Nanobody design against a Family 53 starch-binding module

The site on this starch/carbohydrate-binding module (Family 53, from Eubacteriales) posed a mixed chemical problem. Its strands offered backbone hydrogen-bonding groups and nonpolar side chains such as Val23, Ile58 and Phe72, while charged residues such as Lys22, Arg39 and Glu59 lay nearby. A binder had to cover the greasy surface without leaving polar groups unsatisfied. All structures and binding outcomes here came from computation, not from experimental measurement.

Target sequence: MNGGKYAQYGVYCNPEVVEKGKVVNLTYEGILAQHGADRVFACIGYGPNTRWTDVSFIEMRKVGPQKFESQFAVTSKGNLNVAFKDSAGHWDNNNGQNYVFASK

Starting nanobody: QVQLVESGGGLVQAGGSLTLSCVASGRTSSIKGMGWFRQAPGKEREFVAAIRWSSGSTNYADSVKGRFTISRDDAKNTVYLQMNSLKPEETAVYYCAADRFRDGRGSIFVADYWGQGTQVTVSS

Folding the sequences together gives this model.
């Protein structure tokens, strides 16, 4: 796993700079997974982090004991914003900052 | 649990046409949509077209609108990509993908399954 903007939080986006129409691989091995979540959902949106557009809620695929992945097509211009939720309603939103990936 | 097999790739001259097919097998009742992506050497995999299984609703990359058509045969669990007026820059491996998880907000394709790909080469 390459180092990344949020590697210390177990959150990875490959590529780290997103583009409308391209596929990204989102990986989660953060606090929800570390504390035993059996299902993890990514809430994603685009544009300013204070006003997301094209919001989607994706159930991620468990690929290891504490690791989840999803591959998806980027649908809008603007930064990709991400927060995570488990099936028990706990959030990992980076203390309200969310996980933000630049766009080109 | 779902296997996707592409066919129909090959060599074609610029301006020509090809039809790609993708057959899904296995636990296909869980498929909510199917689509096509492509990846040229050294480039990122990009979206080409998708179709929702229940509604037949289609979506296309801007670069292919008007030239490519995605369609389906529900009885055969097959999706087709008709590619017309092909350009040399469309040379790529074309991948079929299937989406099992969709939140109903209409905009995202989540690629839960991939085929192995079929090569399309467009000569100038």
């Amino acid at each position: 796993m390459n180092g990344g903007k949020y590697a210390q939080y177990g959150v990875y986006c490959n590529p780290e700079v997103v583009e409308k129409g391209k596929v990204v691989n989102l990986t989660y091995e953060g606090i929800l997974a570390q504390h035993g979540a059996d299902r993890v959902f990514a809430c994603i949106g685009y544009g300013p982090n204070t006003r997301w557009t094209d919001v989607s809620f994706i159930e991620m695929r468990k690929v290891g004991p504490q690791k989840f992945e999803s591959q998806f097509a980027v649908t809008s211009k603007g930064n990709l914003n991400v927060a995570f939720k488990d099936s028990a309603g706990h959030w990992d939103n980076n203390n309200g900052q969310n996980y933000v990936f630049a766009s080109k | 649990q779902v296997q996707l097999v592409e066919s129909g790739g090959g060599l074609v001259q610029a301006g020509g046409s090809l039809t790609l097919s993708c057959v899904a097998s296995g636990r296909t009742s869980s498929i909510k949509g199917m689509g096509w992506f492509r990846q040229a050497p050294g480039k990122e995999r990009e979206f080409v077209a998708a179709i929702r299984w229940s509604s037949g609703s289609t979506n296309y990359a801007d670069s292919v609108k008007g030239r490519f058509t995605i369609s389906r045969d529900d009885a055969k669990n097959t999706v087709y990509l008709q590619m017309n007026s092909l350009k040399p820059e469309e040379t790529a491996v074309y991948y079929c993908a299937a989406d099992r998880f969709r939140d109903g907000r209409g905009s995202i394709f989540v690629a839960d399954y991939w085929g192995q790909g079929t090569q399309v080469t467009v000569s100038s």

Residues are numbered sequentially along each chain, not by an antibody scheme. The starting nanobody used its third complementarity-determining loop (CDR3) to contact the target around Ile58 and Gln71 to Ala73, while framework residues lay against the stretch from target Gly21 to Val23. Each candidate carried one mutation and was compared with the running best, initially the starting nanobody.

1. D103E lengthened an acidic CDR3 residue that had only grazed target Phe57. By the model, this candidate was more likely to bind, and it became the running best. Glu103 packed on target Phe41, formed a salt bridge with Arg39 and made a backbone hydrogen bond with Glu59, despite their like charges. Elsewhere, binder Glu44 gained a salt bridge with target Lys104. The longer side chain probably helped by reaching Phe41 and settling the loop beside that strand.

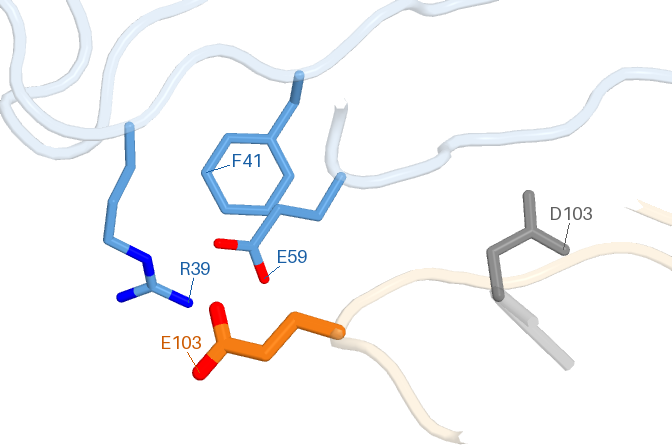
D103E near target Arg39, Phe41 and Glu59, with the old binder laid onto the new pose, the old side chain gray, the new one orange and target residues blue. These views use one predicted model apiece and draw its polar contacts as dashes; the text counts only contacts that most of the models share.

2. S107R replaced a CDR3 serine that brushed target Asp54 and Ser56. The model rated the candidate more likely to bind, so Arg107 was carried forward alongside Glu103. The arginine made only a glancing contact with Ser56, which did not explain the gain. Longer-range attraction to Asp54 was conceivable, but no salt bridge appeared.

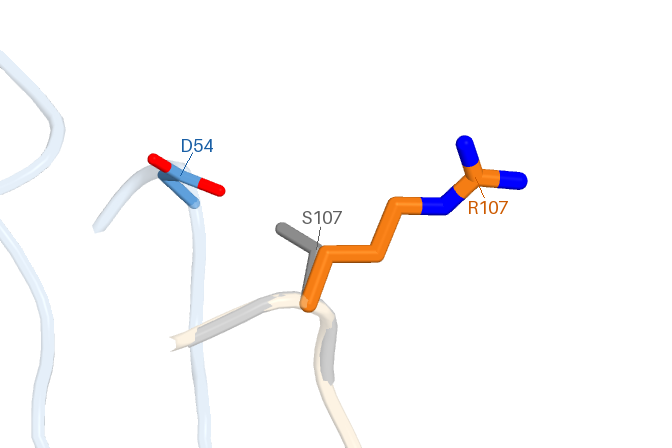
S107R beside target Asp54.

3. F109M exchanged an aromatic ring for a flexible chain at a CDR3 position whose backbone hydrogen-bonded to that of target Ala73. Predicted binding became far less likely. Met109 kept that bond, but the pose shifted, and binder Arg45 and Glu46 lost their respective contacts with target Val23 and Lys22. The ring may have been holding the loop in shape.

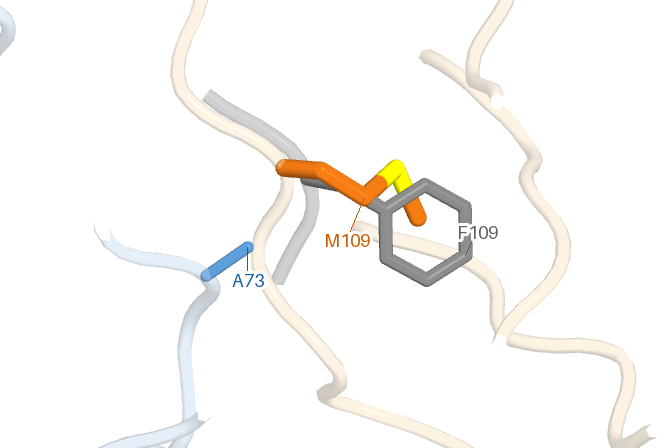
F109M beside target Ala73.

4. A111I enlarged a CDR3 residue whose only contact was a backbone hydrogen bond with target Gln71. The resulting candidate was more likely to bind, by the model, and took over as the running best. Ile111 retained the bond and packed on target Val23, Gln71 and Phe72, although binder Arg45 lost its backbone bond with Val23. The branched hydrocarbon probably filled nonpolar space that alanine had left open.

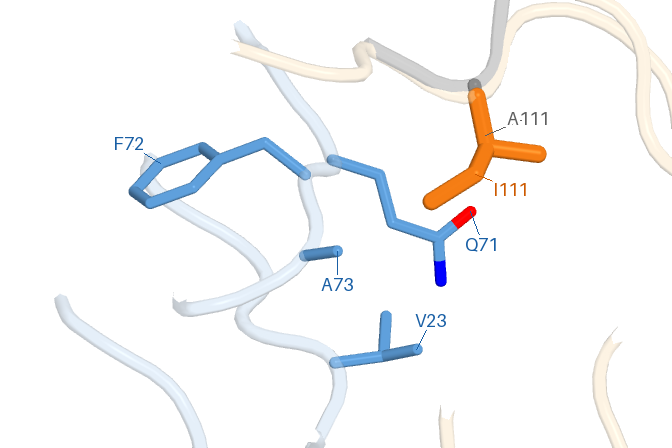
A111I among target Val23, Gln71, Phe72 and Ala73.

5. R105S shortened a CDR3 residue that paired, backbone to backbone, with target Phe57. The model judged this candidate less likely to bind, and Arg105 stayed. Ser105 preserved the pairing, and binder Arg102 even gained a hydrogen bond to the backbone of target Glu59. The contacts left the decline unexplained, though arginine's charge or length may have contributed.

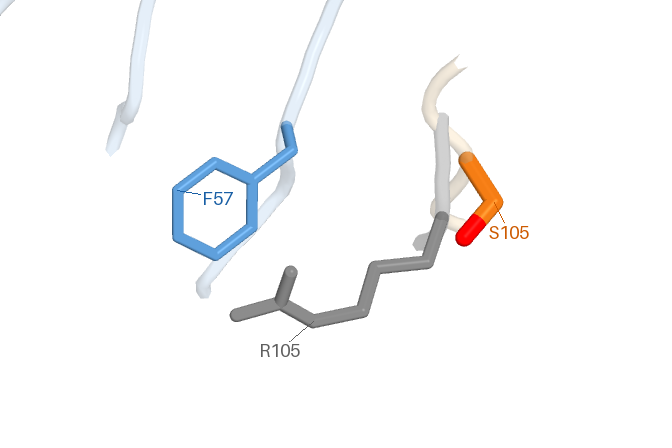
R105S beside target Phe57.

6. I111R put a long, charged side chain in place of the isoleucine that packed on target Val23, Gln71 and Phe72. The candidate was far less likely to bind, by the model. The nanobody adopted a different pose, with Arg111 packing on target Ile31 and hydrogen-bonding to Gln34. The original nonpolar patch probably could not accommodate a buried charge.

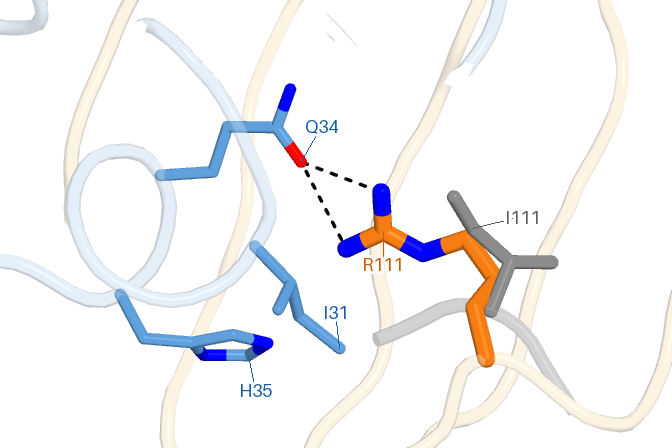
I111R near target Ile31, Gln34 and His35, with the old binder laid onto the new pose.

7. R102L swapped a CDR3 arginine that rested on target Ile58 for a shorter, nonpolar residue. The modelled likelihood of binding fell steeply. Leu102 found no stable target contact, and neighboring Glu103 lost its interactions with target Arg39, Phe41 and the Glu59 backbone. Arg102 therefore seemed to help position this whole stretch of the loop.

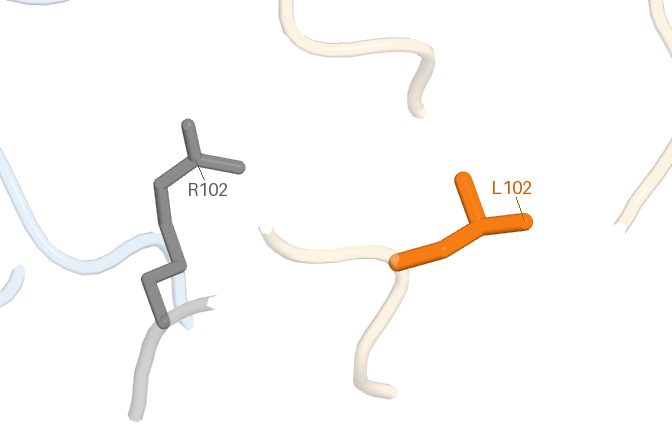
R102L, with the old binder laid onto the new pose and no target residue close enough to be drawn.

8. F109K introduced a positive charge at the CDR3 position that shared a backbone hydrogen bond with target Ala73. The model found binding far less likely and could not place the nanobody with confidence. As neither methionine nor lysine could stand in for phenylalanine, the bulk and rigidity of the ring probably mattered.

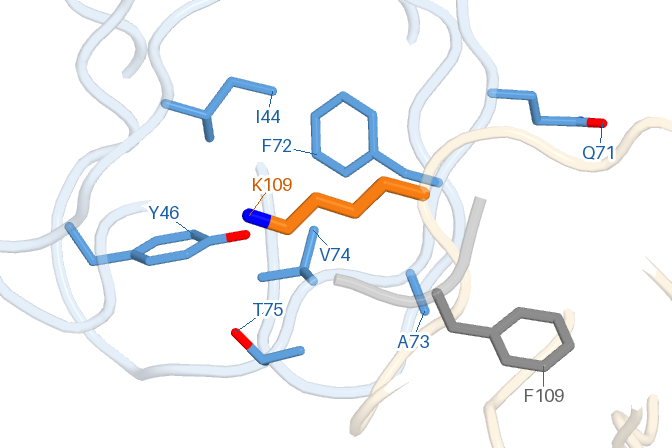
F109K laid onto the earlier design's pose, near target Ile44, Tyr46 and Gln71 to Thr75.

9. E103Q removed the charge from the binder residue that contacted target Arg39, Phe41 and Glu59. This candidate was about as likely to bind as the running best, by the model, and Glu103 was retained. Gln103 hydrogen-bonded to Arg39 and kept both the Phe41 packing and the Glu59 backbone bond. The salt bridge appeared dispensable, perhaps because losing it also relieved repulsion from Glu59.

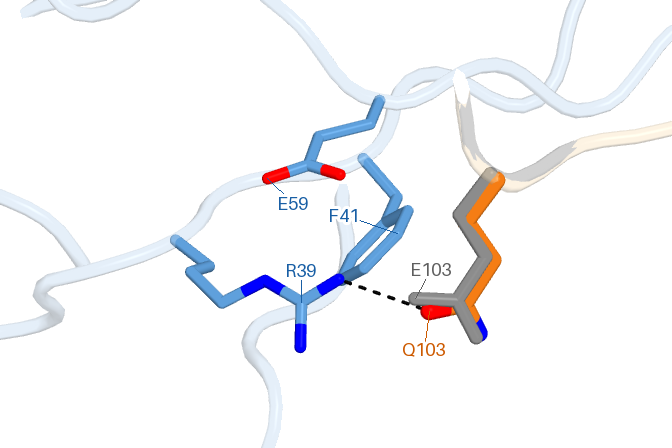
E103Q with target Arg39, Phe41 and Glu59.

10. V110S placed a small polar residue where a CDR3 valine packed on target Ile58. Binding was predicted to be much less likely. Ser110 still touched Ile58, so the contacts alone did not account for the drop. Valine probably covered that nonpolar side chain better, and its branched shape may have favored an extended backbone.

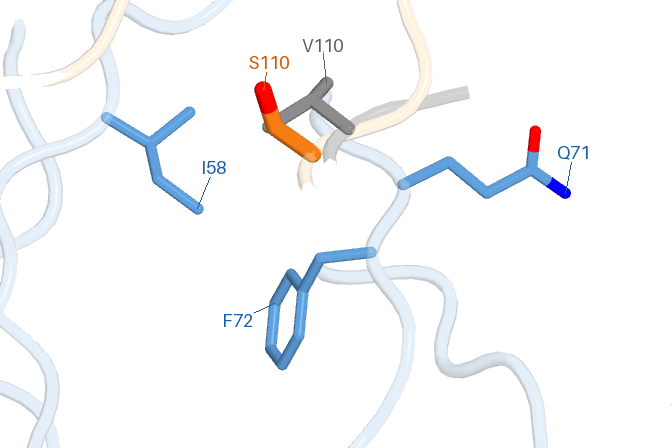
V110S near target Ile58, Gln71 and Phe72.

11. E103Y substituted an aromatic residue for the glutamate that salt-bridged to target Arg39, packed on Phe41 and bonded to the Glu59 backbone. The modelled chance of binding was essentially unchanged, and the running best stood. Tyr103 gave up Arg39 but packed on Phe41 and Phe57 and kept the backbone bond. Glutamate, glutamine and tyrosine all reached Phe41, suggesting that reach mattered more than charge.

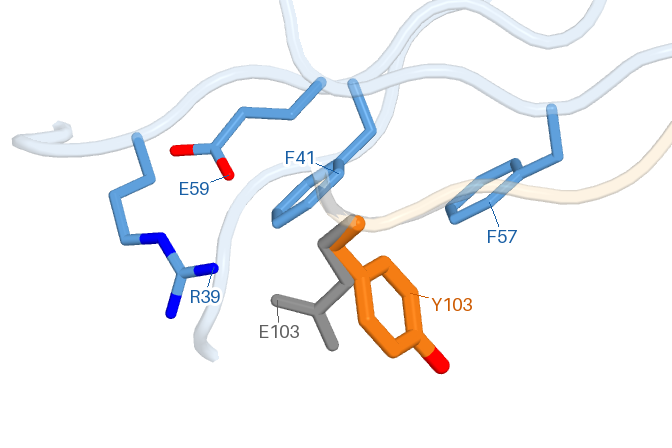
E103Y with target Arg39, Phe41, Phe57 and Glu59.

12. I111S made the binder residue lying against target Val23, Gln71 and Phe72 small and polar. By the model, the candidate was far less likely to bind. No reliable pose emerged. Serine presumably gave up most of the packing while bringing a hydroxyl into greasy surroundings.

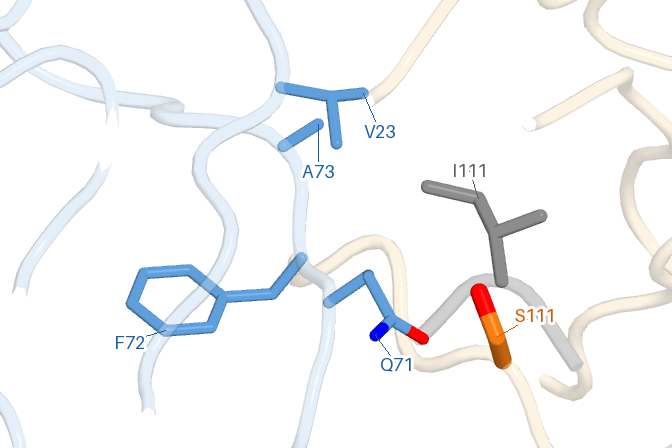
I111S with target Val23, Gln71, Phe72 and Ala73.

13. R105D reversed the charge of the CDR3 residue whose backbone bonded to target Phe57. This made binding less likely in the model. Asp105 lost that bond and only skimmed target Val55, Ser56 and Phe57. Since neutral serine had also fallen short, the loss of arginine probably mattered, and not just the added negative charge.

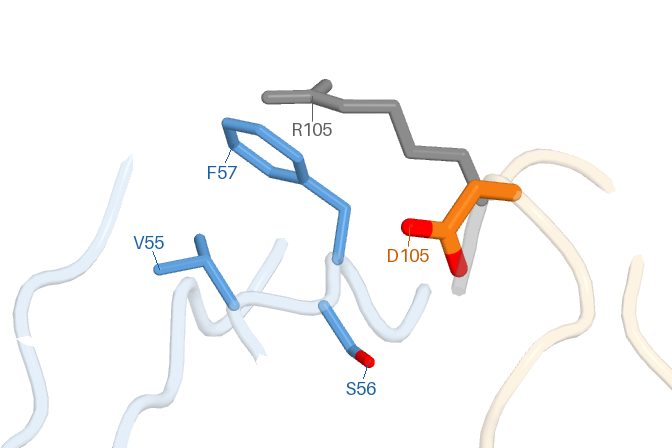
R105D beside target Val55, Ser56 and Phe57.

14. R105P put a ring-constrained residue at the same point of backbone pairing with target Phe57. The model rated the candidate far less likely to bind. The pose moved, Pro105 merely grazed target Val55, and binder Glu103 lost its contacts with Arg39, Phe41 and Glu59. Proline has no backbone NH and restricts the chain's shape, so it probably disrupted the pairing as well as removing the arginine.

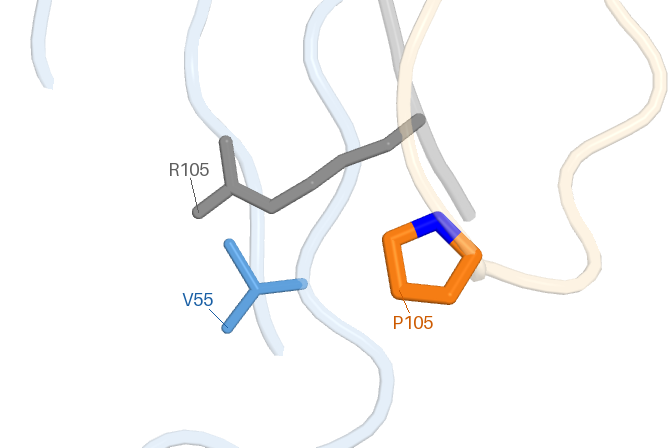
R105P near target Val55, with the old binder laid onto the new pose.

15. I111Q offered a polar amide of roughly similar size in place of the isoleucine on target Val23, Gln71 and Phe72. The predicted likelihood of binding dropped sharply. The resulting pose was too uncertain to interpret, but bulk alone seemed insufficient without nonpolar character.

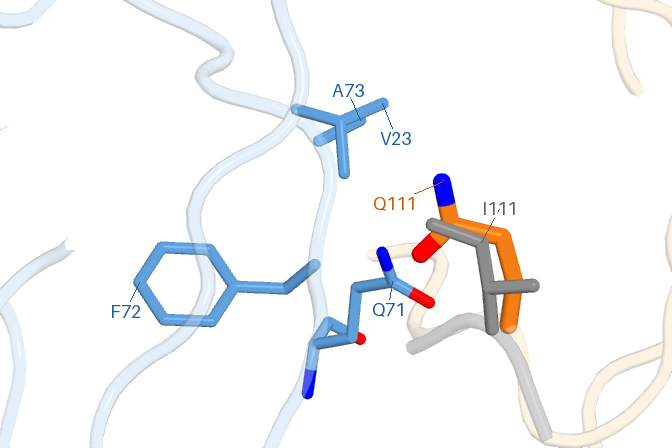
I111Q laid onto the earlier design's pose, with target Val23, Gln71, Phe72 and Ala73.

16. I111G removed the binder side chain that packed against target Val23, Gln71 and Phe72. This candidate was far less likely to bind, by the model, which gave it no dependable placement. Glycine probably left the patch uncovered and loosened the backbone that had bonded to Gln71.

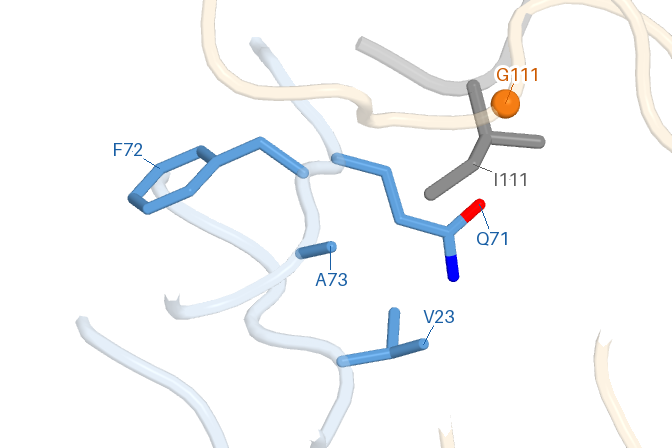
I111G laid onto the earlier design's pose, with target Val23, Gln71, Phe72 and Ala73.

The best design overall was candidate 4, which combined D103E, S107R and A111I. By the model, it was far more likely to bind than the starting nanobody, and its interface was predicted with confidence.

Final nanobody: QVQLVESGGGLVQAGGSLTLSCVASGRTSSIKGMGWFRQAPGKEREFVAAIRWSSGSTNYADSVKGRFTISRDDAKNTVYLQMNSLKPEETAVYYCAADRFREGRGRIFVIDYWGQGTQVTVSS

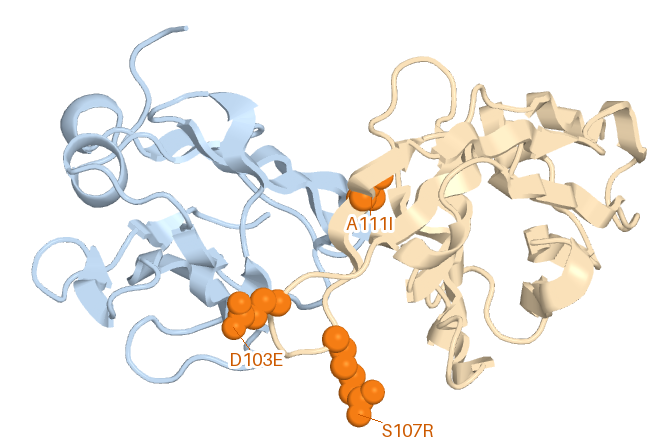
The whole final complex, with the target pale blue, the binder pale orange and the side chains that differ from the start shown as orange spheres.

The predictions favored a CDR3 that paired with the target's backbone at Phe57, Glu59, Gln71 and Ala73 while covering the nonpolar surface nearby. They preferred branched hydrocarbon side chains at binder position 111 (isoleucine, on target Val23 and Phe72) and position 110 (valine, on target Ile58), with phenylalanine at 109. Position 103 was more tolerant, accepting glutamate, glutamine or tyrosine, each long enough to reach target Phe41. Arginine was favored at binder positions 102, 105 and 107, although the contacts did not explain the last two preferences. Binder Ile108 and framework residues Phe37, Glu44, Glu46, Phe47 and Trp114 also contacted the target but were never varied. The predictions argued most strongly against polar residues at 110 or 111, glycine at 111, flexible chains at 109, leucine at 102 and proline at 105.